# Minibinder changes against a Streptomyces NAD(P)-binding domain-containing protein

The target was an NAD(P)-binding domain-containing protein from Streptomyces.

Target sequence: MRDPERLAGAPAARIVRGEPFEEGKVSEALAGADAAVIAYALRGGRRNVPLYFRGTRTIVDAMRRARVPRLLVLSEAAYGPHTAGPLNRTVSALYRATARPVIRQREEQDAIIAASGLDWTIVRPVILVEGPAHGHRRAPFTPHHSRAPRTTYADLAHVLLDALDDPATYRRDLYP

Starting binder sequence: MKKYYKFYDENGKVVAKLPADDEDEKRIAKKARELRKKYEQVSIFLFDENGDFMPAMFTFKKN

This is the structural model for those sequences.
């Protein structure tokens, strides 16, 4: 049911591309906003490392100044405490061996978000693919133990938009 | 190829695909509002020229 007081009831008001996230553009987009959703590249290689770190700090600082409390961040599940099960931990170790600068930046991003004081949620898919929506369901708060789970962009969108208005997701990770 | 936005409906169907450019913010937001009149949900993802997912920030406000 559409509710005009829900944030997910209307499309995004403003959009800023992370090329990189410039403070002025971020601050301008946040004026009058109630929430922000940040999608970072899941696979960017070494050339994207500076964008991850500076972008997170820039956005969190701007949100605090603008008193915009609600932050959703699209991240990943392929490292550290966000993996579970022996197969997934093996994949994570291989990923860490080949993508250490990206993993370090993700860890710093997590720390900045966790220390932000915002009502944040981090959504952590493992593998994103094209495909249909499989229906609305709330993503678990704990990492998957199954093999490399796949999430369609459509399912990811449902998870993000549903979480946007759901206080149960505040200061939690979601594992679609 | 250029960077582009894909617009998805509630079922995962791509209902629009528009190029990204320097001053596209209002154009893309306007397109989303137009599509929302026809579809129950409109979600937007940004992709680079290789088809890889790109970083973006989207803001939301109550009506």
């Amino acid at each position: 049911m559409r509710d005009p007081e829900r944030l997910a009831g209307a499309p995004a008001a403003r959009i800023v591309r992370g090329e990189p996230f410039e403070e002025g553009k971020v601050s301008e987009a946040l004026a009058g906003a109630d929430a922000a959703v940040i999608a970072y590249a899941l696979r960017g290689g070494r050339r994207n490392v500076p964008l991850y770190f500076r972008g997170t700090r820039t956005i969190v600082d701007a949100m605090r100044r603008a008193r915009v409390p609600r932050l959703l961040v699209l991240s990943e599940a392929a490292y550290g405490p966000h993996t579970a099960g022996p197969l997934n931990r093996t994949v994570s170790a291989l990923y860490r061996a080949t993508a250490r600068p990206v993993i370090r930046q993700r860890e710093e991003q997590d720390a900045i978000i966790a220390a932000s004081g915002l009502d944040w949620t981090i959504v952590r898919p493992v593998i994103l693919v094209e495909g249909p929506a499989h229906g609305h369901r709330r993503a678990p708060f704990t990492p998957h133990h199954s093999r490399a789970p796949r999430t369609t962009y459509a399912d990811l969108a449902h998870v993000l938009l549903d979480a946007l208005d759901d206080p149960a997701t505040y200061r939690r990770d979601l594992y679609p | 190829m250029k960077k582009y936005y894909k617009f998805y409906d509630e079922n995962g169907k791509v209902v629009a695909k528009l190029p990204a450019d320097d001053e596209d913010e209002k154009r893309i937001a306007k397109k989303a509002r137009e599509l929302r009149k026809k579809y129950e949900q409109v979600s937007i993802f940004l992709f680079d020229e290789n088809g890889d997912f790109m970083p973006a920030m989207f803001t939301f406000k109550k009506n």

All structures and outcomes described here were predicted by computation, and none was measured.

## The binder's fourth strand and its neighbors

Introduced into the starting design, the initial baseline, F to I at position 60 produced a predicted loss in binding. Binder F60 had rested against target L7, P11, A12, V37, L161 and L164. Isoleucine kept the backbone hydrogen bonds to target D34 and A35 but reached only P11 and L164, suggesting that it underfilled the site in this background. The change was not kept.

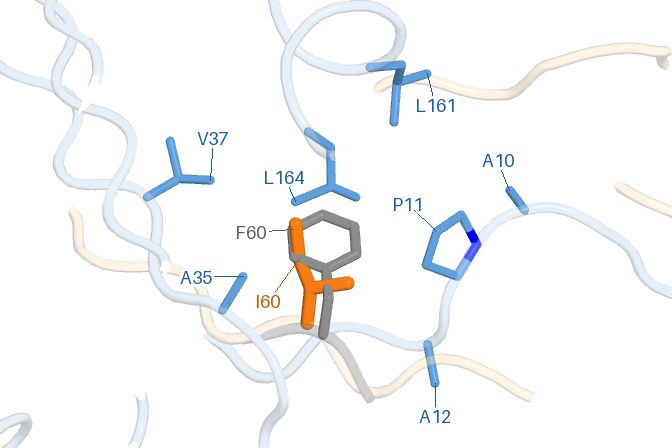
F to I at position 60 near target P11, V37, L161 and L164, with the old side chain gray, the new one orange and target residues blue. Throughout, dashed lines are the polar contacts of just the one model drawn; some don't hold up in repeat predictions, and the text doesn't count them.

For the mutant with F to W at position 47, M to L at 57 and T to E at 59, expected binding was far weaker than the baseline's. No reliable complex emerged, and the mutant was dropped. Binder F47 had contacted target Y153, M57 had occupied a hydrophobic pocket, and T59 had lain against target A29, L30 and A33. A charge on that nonpolar patch may have been costly, but the effects could not be separated.

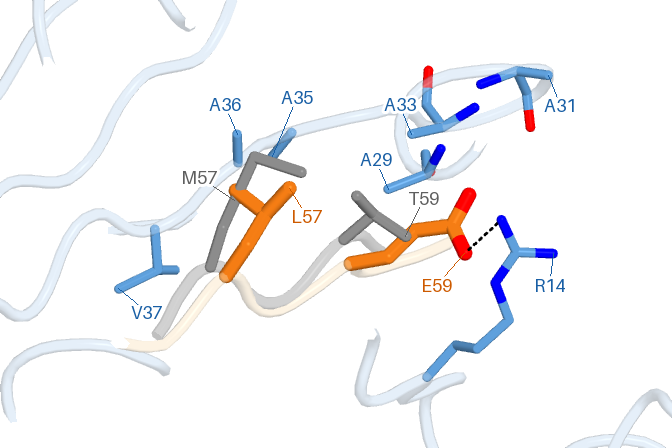
M to L at position 57 and T to E at 59, near target R14, A29, A33 and A36.

Modelling K to G at position 6, A to S at 56 and F to M at 58 indicated severely impaired binding. The mutant had no dependable placement and was discarded. Glycine could not preserve binder K6's salt bridge to target E130. The other changes fell where the binder's backbone paired with target A39 and V37, and any of the three could have contributed.

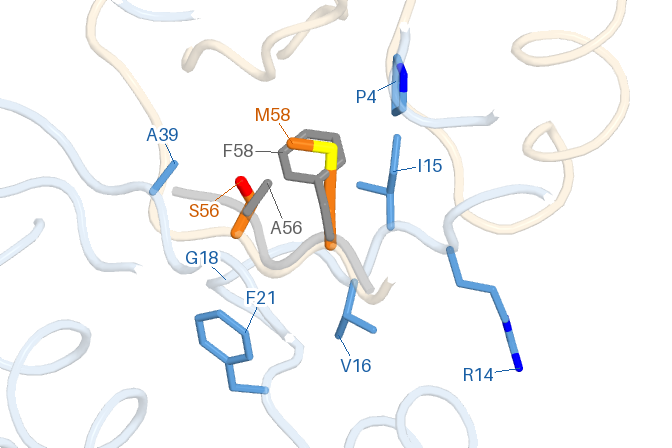
F to M at position 58 and A to S at 56, near target I15, V16 and A39.

With M to Q at position 57 alone, the modelled complex was far less stable. Its arrangement was uncertain, and methionine was retained. Binder M57 had nestled among target V16, F21, V26, L30, A36 and I59. Glutamine is similar in length, so the likely problem was burying a polar amide among these nonpolar side chains.

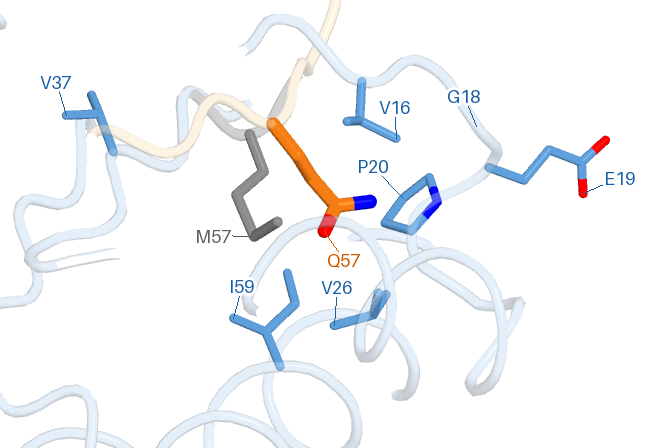
M to Q at position 57, near target V16, V26 and I59.

## The target's Y153 helix and V16 strand

The effect of E to L at position 25, F to E at 45 and M to S at 54 was predicted to be much weaker binding. No trustworthy structure resulted, and the baseline stood. Binder E25 had formed a salt bridge with target R14, M54 had touched target E19, and F45 had covered target Y153, L156 and A157. Losing the ion pair and placing a charge on a hydrophobic surface were both plausible causes.

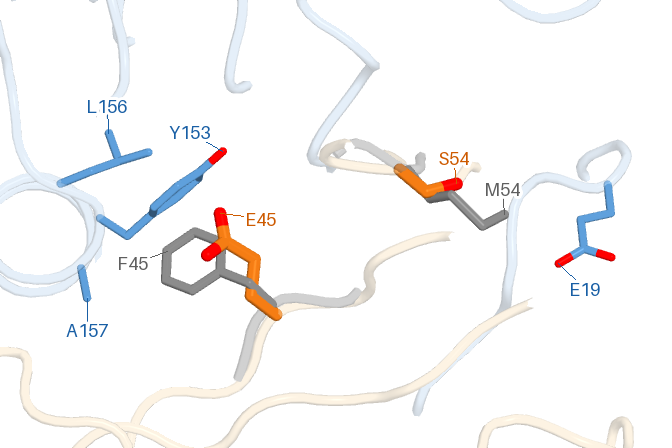
F to E at position 45 and M to S at 54, overlaid on the earlier complex near target E19, Y153, L156 and A157.

Changing E to D at position 25, F to K at 47 and D to L at 48 sharply reduced predicted binding. The binder's position could not be established, and the mutant was set aside. The shorter aspartate may have reached target R14 poorly, while lysine removed the ring that had met target Y153. Binder D48 had made no consistent target contact.

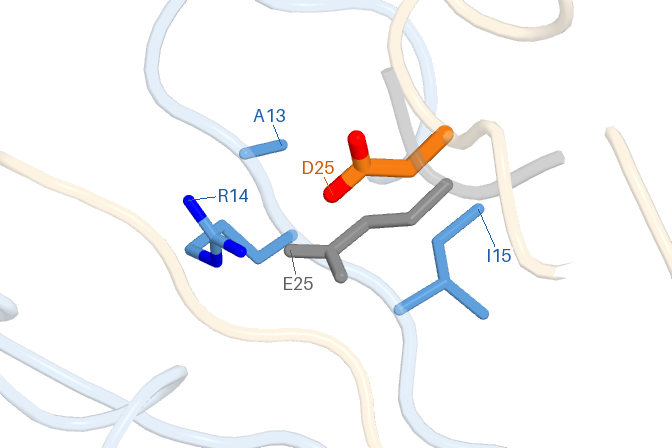
E to D at position 25, near target A13, R14 and I15.

Introduced into the baseline, Y to E at position 8, E to W at 40 and F to Y at 47 produced a large predicted loss in binding. This mutant also lacked a credible complex and was dropped. Binder Y8 had hydrogen-bonded to target E130 and, like F47, leaned on target Y153, whereas E40 had only grazed target R2. Glutamate at position 8 might have repelled E130, though that was not tested separately.

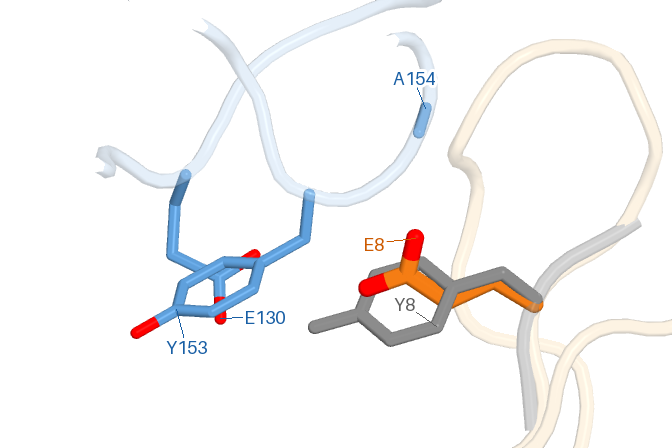
Y to E at position 8, overlaid on the earlier complex near target E130, Y153 and A154.

For the mutant with only M to Y at position 57, expected binding was far weaker than the baseline's. No convincing arrangement was found, and methionine stayed. A rigid ring with a hydroxyl probably fitted poorly between target V16, V26 and I59. Together with the glutamine result, this suggested a need for a flexible, nonpolar side chain.

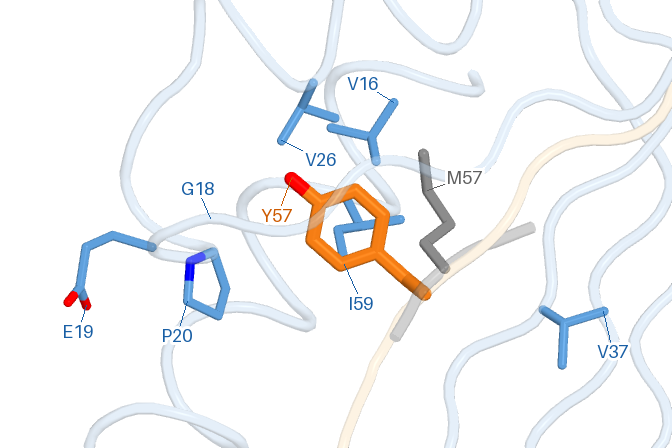
M to Y at position 57, near target V16, V26 and I59.

## Aromatic positions across the interface

Modelling D to E at position 21, I to L at 28 and F to W at 60 indicated impaired binding. The first two changes preserved their respective contacts with target R17 and I15. Binder W60 lost F60's packing against target L7, P11, A12, V37 and L161, lying instead against D34, A35 and L164. That displacement was the likeliest cause, although it was not isolated. None of the changes was kept.

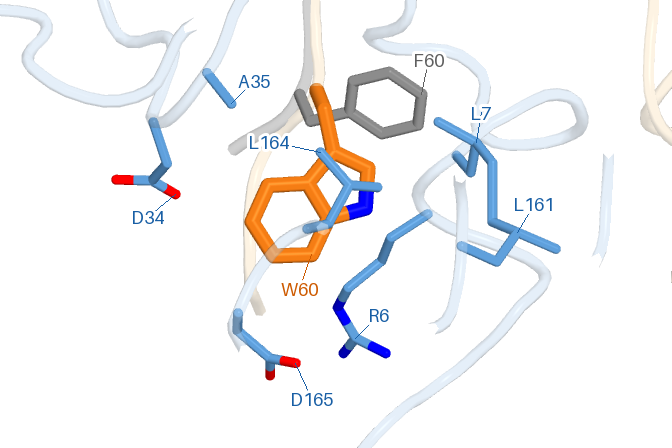
F to W at position 60, near target L7, D34, A35 and L164.

With Y to M at position 8, E to R at 25, F to L at 45 and F to Y at 58, the modelled complex was far less stable. It had no reliable geometry and was discarded. The mutant gave up binder Y8's hydrogen bond to target E130 and replaced the acidic partner of target R14 with a like charge. It also shrank the side chain facing target L156 and added a hydroxyl to the ring beside target A12 and I15. No single cause could be assigned.

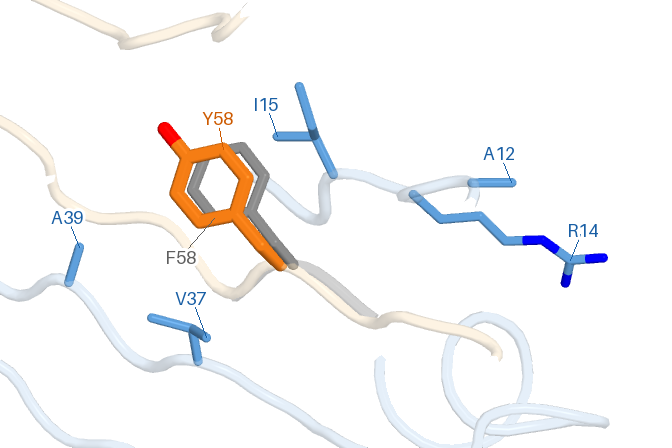
F to Y at position 58, near target A12, I15 and V37.

The expected effect of F to V at position 45 alone was much weaker binding. The binder no longer had a well-defined placement, so phenylalanine was retained. Valine is nonpolar but probably too short to cover target Y153, L156 and A157. A need for bulk here was also consistent with the earlier mutants containing glutamate or leucine.

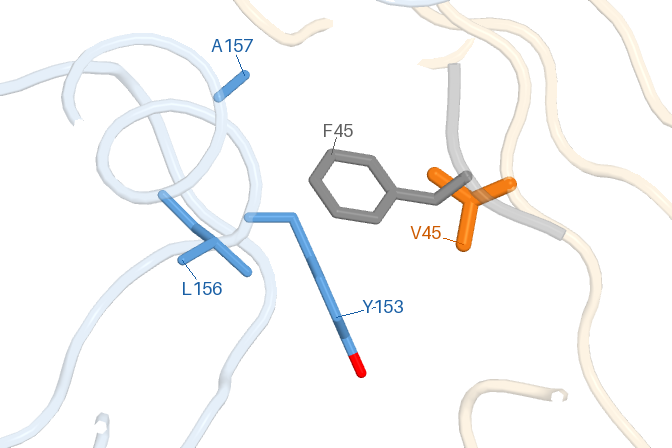
F to V at position 45, near target Y153, L156 and A157.

Changing F to L at position 53 greatly boosted predicted binding, and this mutant became the baseline. Binder F53, in a loop, had pressed against target A39, Y40 and L74. Leucine only brushed those residues and target A41, L42, L128 and Y153. The contacts did not explain so large a gain, although the smaller side chain may have relieved crowding.

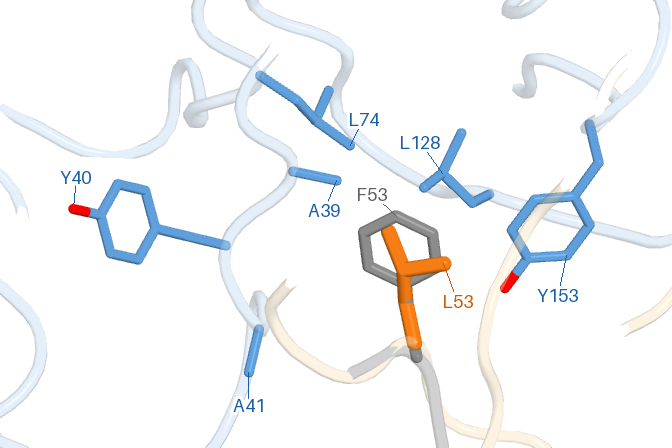
F to L at position 53, near target A39, Y40, L74 and Y153.

## Around target A13, I15 and A29

Introduced into the new baseline, E to M at position 10, I to M at 28, M to D at 54 and T to V at 59 produced no net change in predicted binding. Binder position 10 kept its backbone hydrogen bond to target H158, M28 loosened the contact with target I15, and position 54 remained peripheral. V59 lost threonine's side-chain hydrogen bonds but preserved backbone pairing with target A13 and R14, suggesting that the hydroxyl was dispensable. The mutant was not carried forward.

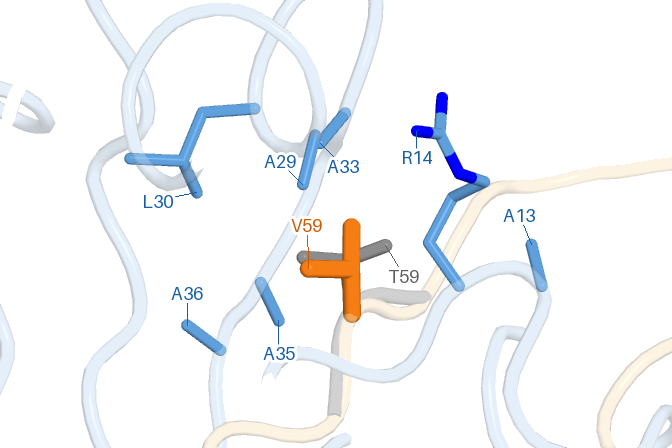
T to V at position 59, near target A13, R14, A29 and A33.

For the mutant with K to E at position 3, A to V at 29, S to M at 43 and T to V at 59, expected binding was stronger than the baseline's. All four changes were adopted. Binder position 3 traded a salt bridge with target E19 for one with R17, though it now sat near E19's like charge. Binder V29 settled against target A13 and I15, and M43 against target A157 and L161, where the smaller residues had made only slight contact. V59 again kept the backbone pairing. The added nonpolar packing may have helped, but no change was isolated.

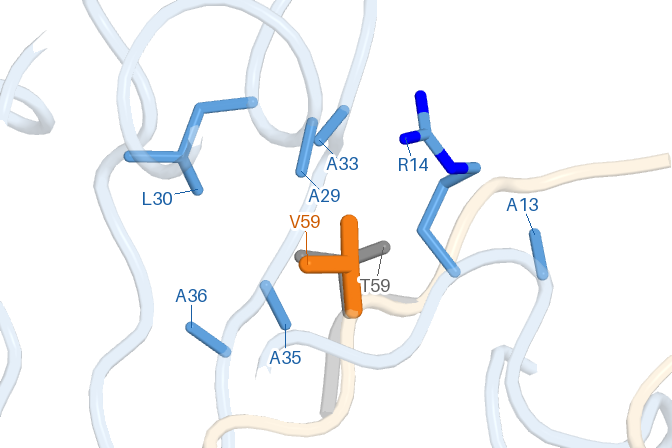
T to V at position 59, near target R14, A29 and L30.

Modelling A to Y at position 32, F to I at 58 and F to I at 60 indicated improved binding, and this mutant became the baseline. Binder Y32 extended alanine's contact with target P11 to A12 and A13. I58 kept target I15 and exchanged packing on A12 for V37, which binder M43 now also reached. I60 retained its backbone hydrogen bonds but lost phenylalanine's packing. Since that change alone had weakened predicted binding in the starting design, its neighbors may have compensated here by covering target P11, A12 and V37.

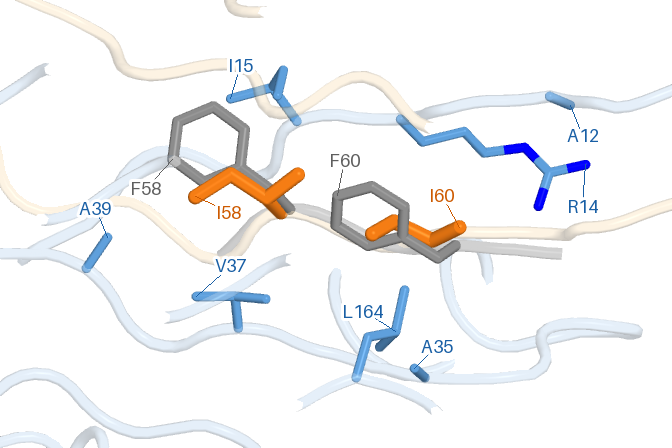
F to I at positions 58 and 60, near target A12, I15, V37 and L164.

## The central strand and surrounding loops

With A to V at position 20, A to D at 56 and M to Y at 57, the modelled complex was far less stable. Binder position 20 still only skimmed target R17, and D56 kept the backbone bond to target A39. Y57 gained target I38 but lost F21, V26 and A36. Poor pocket fit agreed with the earlier tyrosine mutant, although the new charge at position 56 may also have mattered. The baseline stood.

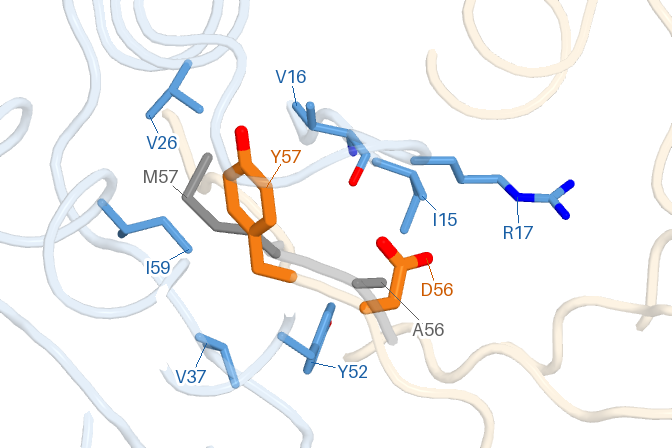
M to Y at position 57 and A to D at 56, near target V16, V26, V37 and I59.

The effect of D to Q at position 9, V to L at 29 and I to V at 44 was predicted to be neither stronger nor weaker binding. Binder position 9 remained marginal to target L161, and V44 preserved the contact with target I15. L29 reached target E5 and A12, where valine had by then only grazed A13, while binder D21 lost its hydrogen bond to target R17. These positions appeared tolerant, and the changes were not kept.

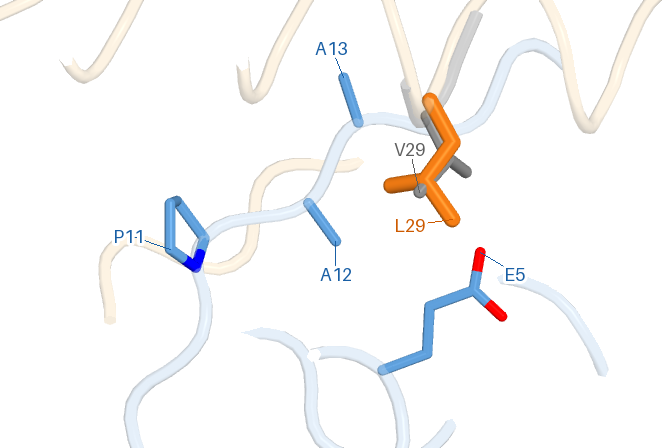
V to L at position 29, near target E5, A12 and A13.

Changing E to Q at position 3, V to Y at 42, M to V at 43 and L to I at 53 reduced predicted binding. Binder Q3 replaced the salt bridge to target R17 with a hydrogen bond, and V43 kept target A157 but lost V37 and L161. Y42 stayed peripheral, while I53 added target L74 to leucine's contact with Y153. Binder Y32 also shifted from target P11, A12 and A13 to R14. The lost ion pair and packing were plausible, unseparated causes, and the mutant was dropped.

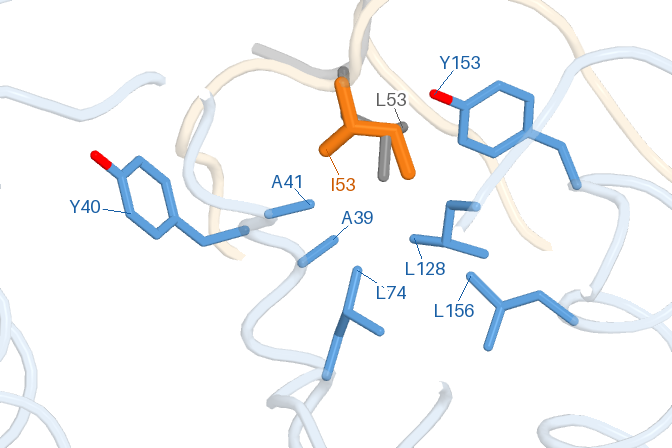
L to I at position 53, near target L74, L128 and Y153.

Introduced into the baseline, V to F at position 59 produced no net change in predicted binding. The ring added target V16, V26 and A36 to valine's contacts with A29 and L30. Elsewhere, a salt bridge to target R14 appeared, while those from binder D24 to target R17 and binder D48 to target R43 disappeared. The gains and losses may have cancelled, and valine was retained.

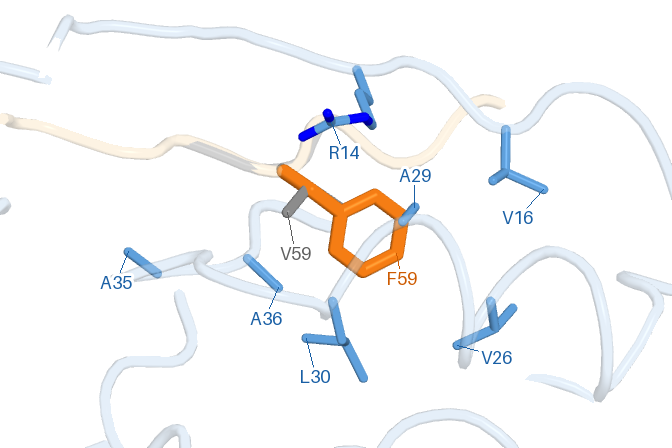
V to F at position 59, near target V16, V26, A29, L30 and A36.

## What the target wants from a binder

The best design carried E3, V29, Y32, M43, L53, I58, V59 and I60 in place of the starting residues. It had a confidently modelled interface and was predicted to bind far better than the start.

Final binder sequence: MKEYYKFYDENGKVVAKLPADDEDEKRIVKKYRELRKKYEQVMIFLFDENGDLMPAMIVIKKN

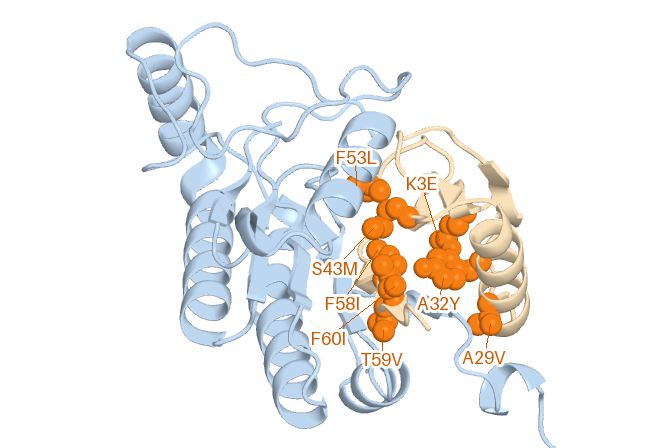
The final complex, with the target pale blue, the binder pale orange and side chains differing from the start as orange spheres.

The predictions favored a binder strand at positions 56 to 61 whose backbone paired with target segments A12 to V16 and D34 to A39. The clearest side-chain preferences were flexible, nonpolar M57 in the pocket around target V16, F21, V26 and I59, bulky F45 against target L156 and A157, and leucine over phenylalanine at binder position 53. Position 59 accepted threonine, valine or phenylalanine, with no predicted gain from the ring alone.

Support for other positions came from combined changes. The predictions favored M43 against target V37, A157 and L161, Y32 over target P11 to A13, and I58 against target I15 and V37, with an acidic residue at position 3 facing target R17. In the best design's modelled interface, binder K6 paired with target E130, and Y8 and F47 lay against target Y153, but none was varied alone.

The predictions argued against polar or aromatic replacements for M57, a small side chain at position 45, and shrinking F60 without filling the space around it. With less certainty, they also disfavored tryptophan at position 60 and charges on the target's nonpolar patches.